# Mutating a minibinder against an SDR family oxidoreductase

We begin with a 93-residue minibinder that lays three strands and their neighbouring loops against its target, an SDR family NAD(P)-dependent oxidoreductase from Actinomycetes. Every structure and binding effect here, however plausible, is computed rather than measured.

Here is the target: ADSAAEQGAALADGTLHIVVNNAGVTAPAMFGATTVDSMRRLYDIHVLGTFNCAQAALPYLPTDGTGRIINVTSSAGLTGTLGQVNYSAAKAAIVGITKSLARELARKNVLVNALAPLAATPMTTTIRTDEKFAAQMLNRIPLRRWAEPDEVAGAFVFLASDAASFVTGQVLPVDGGMVM

And here is the starting design: SLSALSLSLFSFEALILVDRKERVLLVVVRFGDRFAAFAGLINDPIKLEVVSATDDRIVFRSDKPVKVPGLTLDPNGELEVTIDGDRVTIRRR

Here is the predicted structure of the unmutated complex.
């Protein structure tokens, strides 16, 4: 319950907010050990969090072509990940929310997209026993490196800007080419 | 297994504020203990430097002026973003 509170920013004073629910909450387990409670928890955090933030923002979104909703999904929601049926389901649901809202809000000149970012805090000295795993993960990334935070932030800036004025209903992986 | 564990170590949070009247943007992105931010005009924001960060408070600084209505930051001025539950406070220091 407390860990589910990381839902994105609150709206304020009539400014437009593009709310992003991106908490890193997961509950990994192989399918046979995945509980209904973990499915519900990740649904509440990720899916309802995204839904609630978008719905709360709706009255404040401008209709002059500058309105934006930018959701956050994951490679797990695009391709699936072993041990993450609950997280993958929740992140895939955000793709559905994104596309449905994009269609509905187009007539209001509001654009709705999602990012699927991949970035990590590099593991410290305790990761030396896992160097093979880190190398295997990097082999799946054509650019052969993790993103810096500003490389992902730039994608948010783009989708919020006028440069993205003809982009709606899209899911953009920002992952160095891992998911295509 | 290790693949499931490594996915749980990656976290990402973002805050995006856009002033509909003044076309001002603030984007703050967090990956674990690392942050990045852009602020200013929505079509030409300036990258901010991180001065300090905790789980609920980040202080940014800009080498360049940010001169937009509602968010004016002189060079080397500091911008504090505080997150308290669902409330975000932005304060010039």
């Amino acid at each position: 319950a407390d860990s589910a509170a990381e839902q994105g920013a609150a709206l304020a004073d009539g400014t437009l907010h593009i709310v992003v629910n991106n908490a890193g909450v997961t509950a990994p387990a192989m399918f046979g050990a995945t509980t209904v409670d973990s499915m519900r928890r990740l649904y509440d955090i990720h899916v309802l969090g995204t839904f609630n933030c978008a719905q709360a923002a709706l009255p404040y979104l401008p209709t002059d072509g500058t309105g934006r909703i930018i959701n956050v999904t994951s490679s797990a929601g695009l391709t699936g990940t072993l041990g993450q049926v609950n997280y993958s389901a929740a992140k895939a649901a955000i793709v559905g929310i994104t596309k449905s809202l994009a269609r509905e809000l187009a007539r209001k000149n509001v654009l709705v997209n999602a990012l699927a970012p991949l970035a990590a805090t590099p593991m410290t000295t305790t990761i030396r026993t896992d160097e093979k795993f880190a190398a295997q993960m990097l082999n799946r990334i054509p650019l052969r490196r993790w993103a810096e935070p500003d490389e992902v932030a730039g994608a948010f800036v783009f989708l919020a800007s006028d440069a993205a004025s003809f982009v709606t209903g899209q899911v953009l992986p920002v992952d160095g080419g891992m998911v295509m | 297994s290790l693949s499931a564990l490594s996915l749980s170590l990656f976290s990402f949070e973002a805050l995006i504020l856009v002033d509909r009247k003044e076309r001002v943007l603030l984007v703050v992105v967090r990956f674990g203990d690392r942050f990045a931010a852009f602020a200013g005009l929505i079509n030409d924001p300036i990258k901010l430097e991180v001065v300090s960060a905790t789980d609920d408070r980040i202080v940014f600084r800009s080498d360049k002026p940010v001169k937009v209505p509602g968010l004016t930051l002189d060079p080397n001025g500091e911008l504090e973003v505080t997150i308290d539950g669902d409330r975000v406070t932005i304060r010039r220091r």

On the binder's first strand, F12, A14, I16 and V18 cover a patch that includes target I18, V20, P117 and F156. On the second and third, V27, V29, F31, A36 and F38 follow the target helix from P149 to V157. Around them, binder R23, R34 and K47 form salt bridges with target D162, E148 and D150, respectively. Each round mutates the best design so far, which we call the parent.

## Round 1: F to G at position 35, A to W at 36, F to V at 38

It is this trio on the third strand that we evaluate first, and the result is a looser predicted binder than the parent. In the parent, A36 sits against target P149 and D150, F38 covers target D150, A153 and V157, and F35 only grazes the surface. Tryptophan may crowd the helix while valine leaves a gap, but the variant cannot be placed reliably enough to tell.

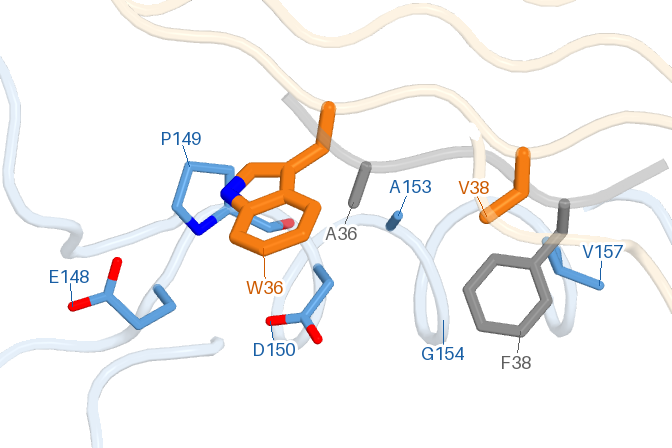
A to W at 36 and F to V at 38 near target P149, D150 and V157, with old side chains gray, new ones orange and target residues blue. Throughout, dashed lines are the polar contacts of just the one model drawn; some don't hold up in repeat predictions, and the text doesn't count them.

## Round 2: R to A at position 34, F to S at 38

When you put these two mutations into the binder, predicted affinity falls. Alanine cannot replace the salt bridge from binder R34 to target E148, and serine offers little to the nonpolar target A153 and V157. Either loss could be responsible, and no dependable pose emerges.

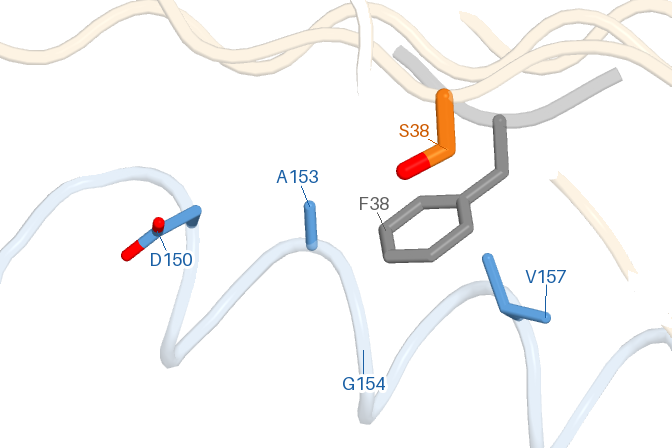
F to S at 38, beside target D150, A153 and V157.

## Round 3: F to S at position 35, A to I at 36

Now, when it comes to these neighbouring mutations, modelled binding gets worse. Binder F35 only brushes target P149, whereas A36 rests against P149 and D150 on that helix. A branched isoleucine may be too bulky there, though the variant's placement is uncertain and the serine could also matter.

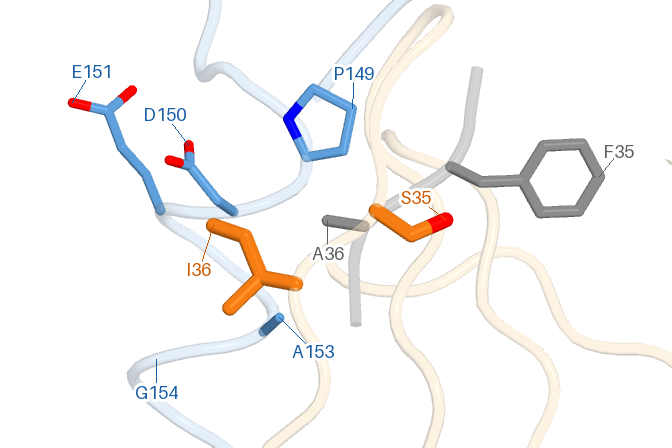
A to I at 36 and F to S at 35, overlaid on the parent's pose near target P149 and D150.

## Round 4: R to F at position 34, K to D at 47

Here it is the replacement of two basic residues that is tested, and the binder is predicted to hold more loosely. The parent's R34 and K47 pair with target E148 and D150. Neither replacement can make those salt bridges, and aspartate may be repelled. That is an inference from chemistry, since the variant has no trustworthy pose.

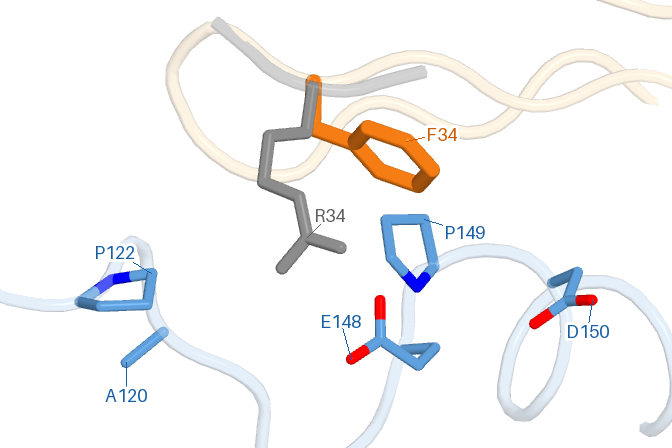
R to F at 34, overlaid on the parent's pose near target E148 and P149.

## Round 5: E to S at position 13, G to Y at 32, I to T at 42

Put these three into the binder, and computed affinity drops. Binder E13 and G32 only skim target N22 and T121, respectively, while binder I42 leans on target A160. Threonine offers less nonpolar surface, and losing glycine may strain a loop, but the new contacts remain unresolved.

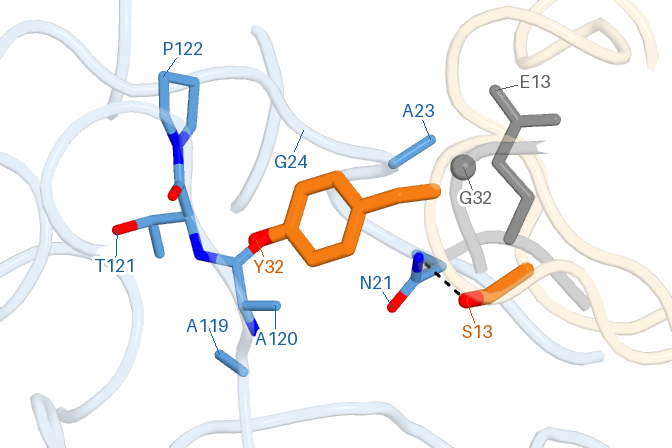
G to Y at 32 and E to S at 13, with target N21, A23 and T121.

## Round 6: I to W at position 16, A to K at 36

As for these two larger side chains, predicted binding weakens. Binder I16 nestles among target I18, V20 and F156, where tryptophan may not fit. Lysine at 36 might reach target D150, but it also needs far more room than alanine. Without a reliable pose, we cannot separate the two effects.

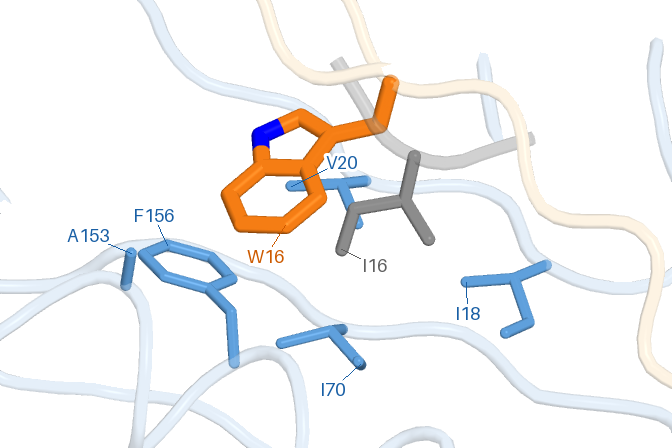
I to W at 16, among target I18, V20, I70 and F156.

## Round 7: S to A at position 8, R to L at 23

It is this pair that we evaluate next, and the result is a weaker predicted binder. Binder S8 has no lasting contact, while R23 forms a salt bridge with target D162. Losing that charge pair is the likelier cause, although the mutations come together and the variant's position is unclear.

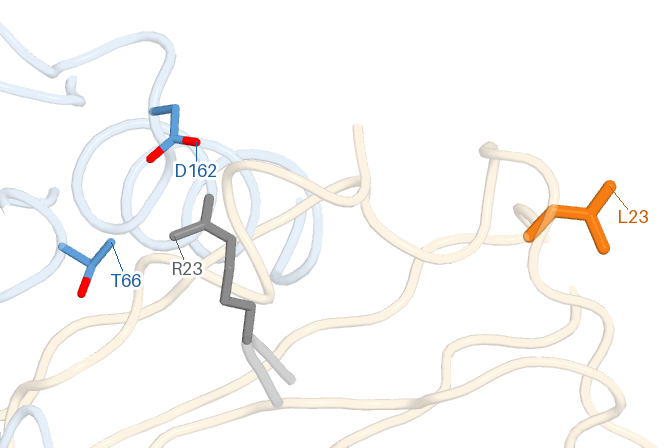
R to L at 23, overlaid on the parent's pose near target T66 and D162.

## Round 8: G to Y at position 32, A to I at 36

When you combine these two previously seen mutations, expected affinity falls. Small binder residues beside target T121, P149 and D150 become bulky ones, and no convincing pose results. Every variant enlarging A36 has fared worse, which suggests limited room, though that position never changes alone.

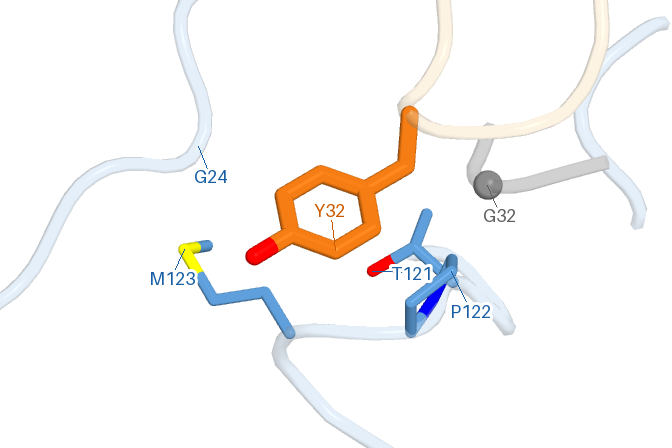
G to Y at 32, near target T121, P122 and M123.

## Round 9: S to D at position 11

Now, when it comes to this single loop mutation, predicted binding gets better, and D11 is carried forward. The serine grazes target G24, while the aspartate has no stable partner. The binder shifts, so that its V27 gains target A153 and its I42 leaves target A160. The benefit may be indirect, as the local contacts do not explain it.

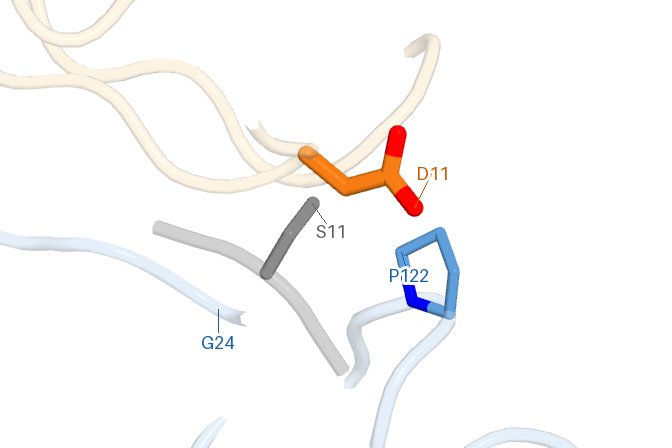
S to D at 11, with target G24 and P122.

## Round 10: D to A at position 11

It is alanine at the same spot that is tested, and the binder is predicted to be about as tight as the parent, so D11 stays. Alanine brushes target N21, N22 and A23. As the pose moves, binder V18 gains target T15, binder F12 loses target V72 and F156, and binder V27 loses target A153. Apparently position 11 does not need a negative charge.

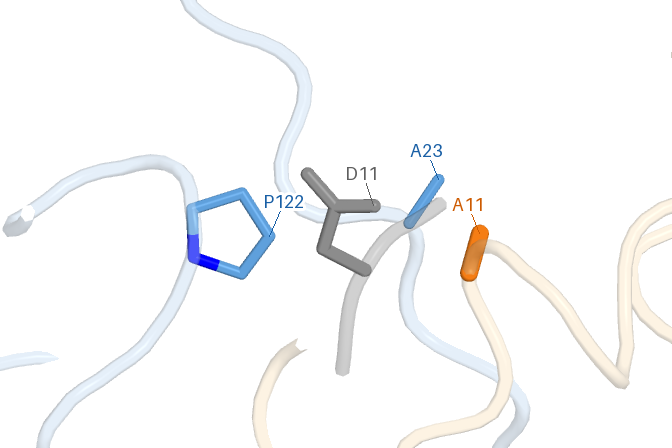
D to A at 11, with target A23 and P122.

## Round 11: A to S at position 4

When you put this serine into the binder's first helix, predicted affinity falls sharply. Neither residue touches the target consistently, yet the pose shifts, and binder F12, V27 and F31 lose contact with target V72, A153 and E148, respectively. Serine favors helices less than alanine does, so the effect may pass through the binder's own structure. We keep alanine.

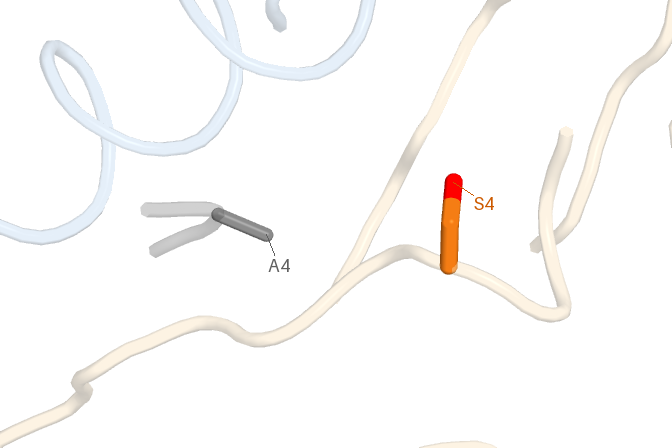
A to S at 4, with the parent overlaid on the new pose and no target residue close enough to draw.

## Round 12: L to I at position 25, F to M at 31

Turning to these second-strand mutations, modelled binding improves, and both join the parent. Position 25 only skims target A160 either way. Binder M31 keeps the ring's contacts with target A119, E148, P149 and V152 and adds A120, while a shift takes binder I42 off target S161. Flexible methionine may follow this surface better, though its contribution is not isolated.

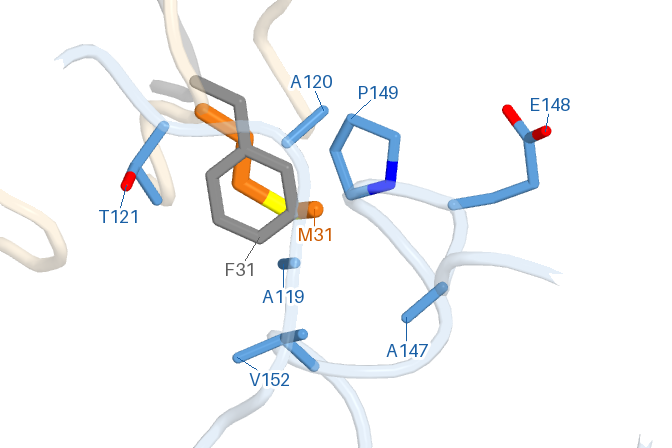
F to M at 31, among target A119, A120, E148, P149 and V152.

## Round 13: I to L at position 16

It is a swap between isomers that we evaluate, and the predicted grip is about as tight as before. In a shifted pose, leucine meets target V20 and I70, where isoleucine meets target F156. This looks like an even exchange of hydrophobic contacts, and the parent keeps I16.

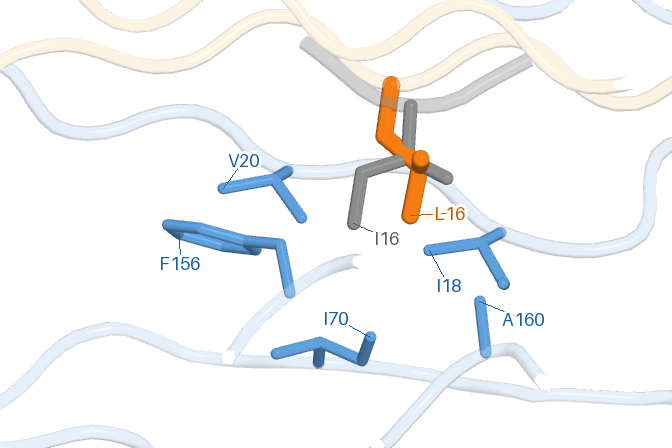
I to L at 16, among target V20, I70 and F156.

## Round 14: L to N at position 9, A to V at 14, L to Y at 17

When you put these three in, predicted affinity rises, and all are carried forward. Binder N9 grazes target P122, where leucine has no steady partner. Binder V14 keeps alanine's contact with target F156, and binder Y17 settles against target L11, which leucine only brushes. The pose shifts, and binder V29 loses target V152. Fuller packing along the first strand is a plausible explanation, but no single mutation can claim the gain.

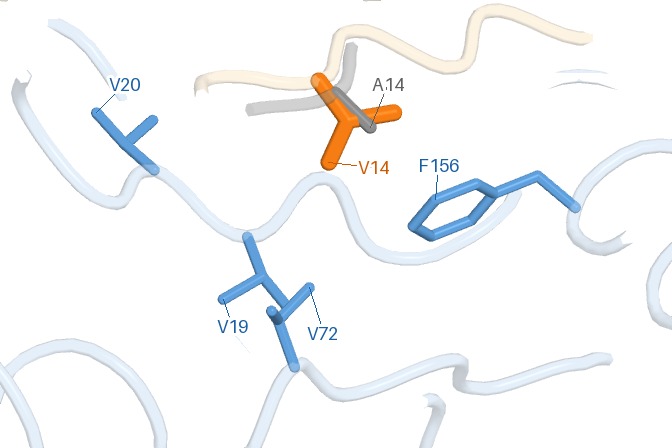
A to V at 14, near target V20, V72 and F156.

## Round 15: L to S at position 5, E to G at 13

Now, for these two smaller residues, computed binding gets better, and this variant becomes the parent. Position 5 gives up a faint touch on target A23, and the light contacts of position 13 slide from target N21, N22 and A23 to V20, N21 and N22. Trimming side chains may let the binder reseat, but these contacts offer no clear explanation.

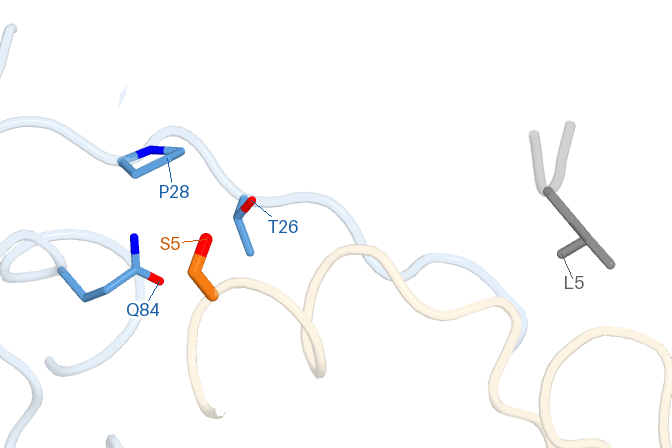
L to S at 5, with the parent overlaid on the new pose near target T26, P28 and Q84.

## Round 16: S to N at position 8, R to L at 34

It is this pair that comes under test, and the result is a far looser predicted binder than the parent. Binder S8 lightly touches target T26 and Q84, while binder R34 bridges to target E148 and rests on P149. The variant cannot be placed with confidence. Alanine, phenylalanine and leucine at 34 have all accompanied losses, which points to the arginine, although each came with another mutation.

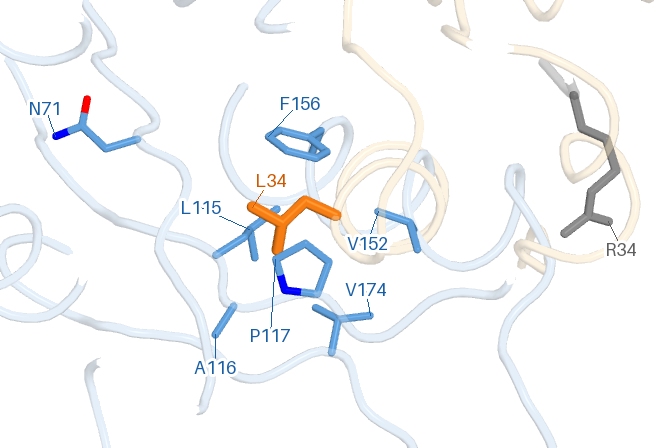
R to L at 34, overlaid on the parent's pose, with target P117, V152 and F156 among the residues drawn.

## Round 17: F to W at position 10, F to G at 12

Replace these two phenylalanines, and expected affinity falls. Binder F10 makes a backbone hydrogen bond with target G24 and lies against T121, while binder F12 fits among target V72, P117, V152 and F156. After the pose shifts, tryptophan merely grazes target N22 and G24, and glycine only N22. Lost packing and the lost hydrogen bond probably both count.

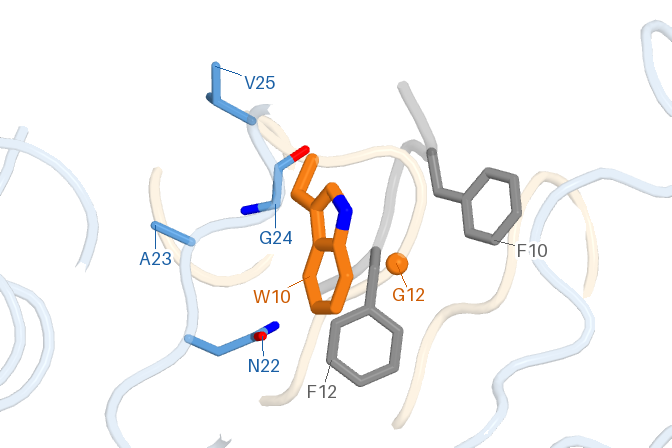
F to W at 10 and F to G at 12, with the parent overlaid on the new pose near target N22 and G24.

## Round 18: V to I at position 88

When it comes to this mutation on the ninth strand, predicted binding stays about where it was. Neither side chain holds a contact with the target, so the extra carbon presumably has little to offer. The parent keeps V88.

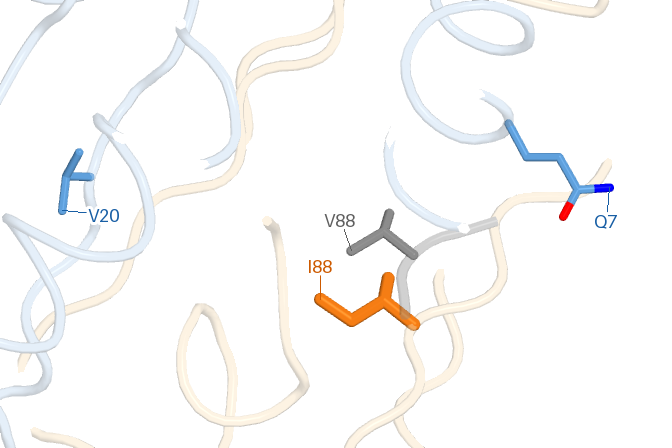
V to I at 88, with target Q7 and V20.

## The resulting design and what the target asks for

The best design comes from round 15 and is predicted to bind far better than the start, with a confidently modelled interface. It carries S5, N9, D11, G13, V14, Y17, I25 and M31.

Its sequence is: SLSASSLSNFDFGVLIYVDRKERVILVVVRMGDRFAAFAGLINDPIKLEVVSATDDRIVFRSDKPVKVPGLTLDPNGELEVTIDGDRVTIRRR

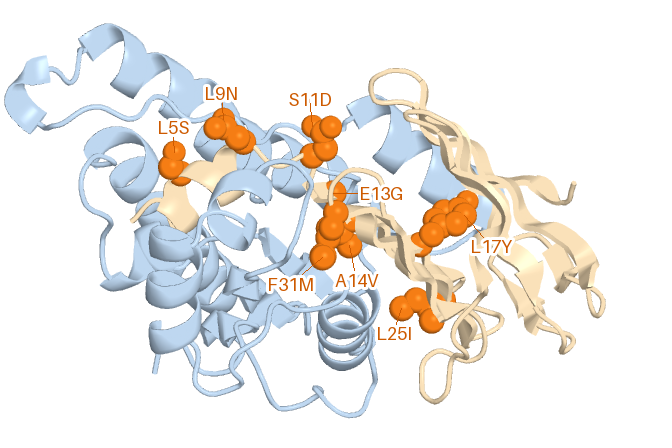
The whole final complex, with the target pale blue, the binder pale orange and side chains that differ from the start as orange spheres.

The predictions favor a hydrophobic centre. Binder F12 supplies an aromatic ring to target V72, P117, V152 and F156, supported by binder V14 and either isoleucine or leucine at 16. Binder V27, V29 and F38 cover the target helix, with a small residue at 36. Flexible M31 near target A119 and aromatic Y17 against target G8 and L11 both belong to favored combinations.

Around that centre, the predictions favor positive charges at binder positions 23, 34 and 47, facing target D162, E148 and D150. Hydrogen bonds complete the edge, from binder N9, N43 and the F10 backbone to target T26, D162 and G24, respectively.

They argue against removing those charges, enlarging position 36 or shrinking the rings at 12 and 38, although that evidence comes from combined mutations. They also disfavor serine in place of alanine at binder position 4, so even a residue with no steady target contact deserves care.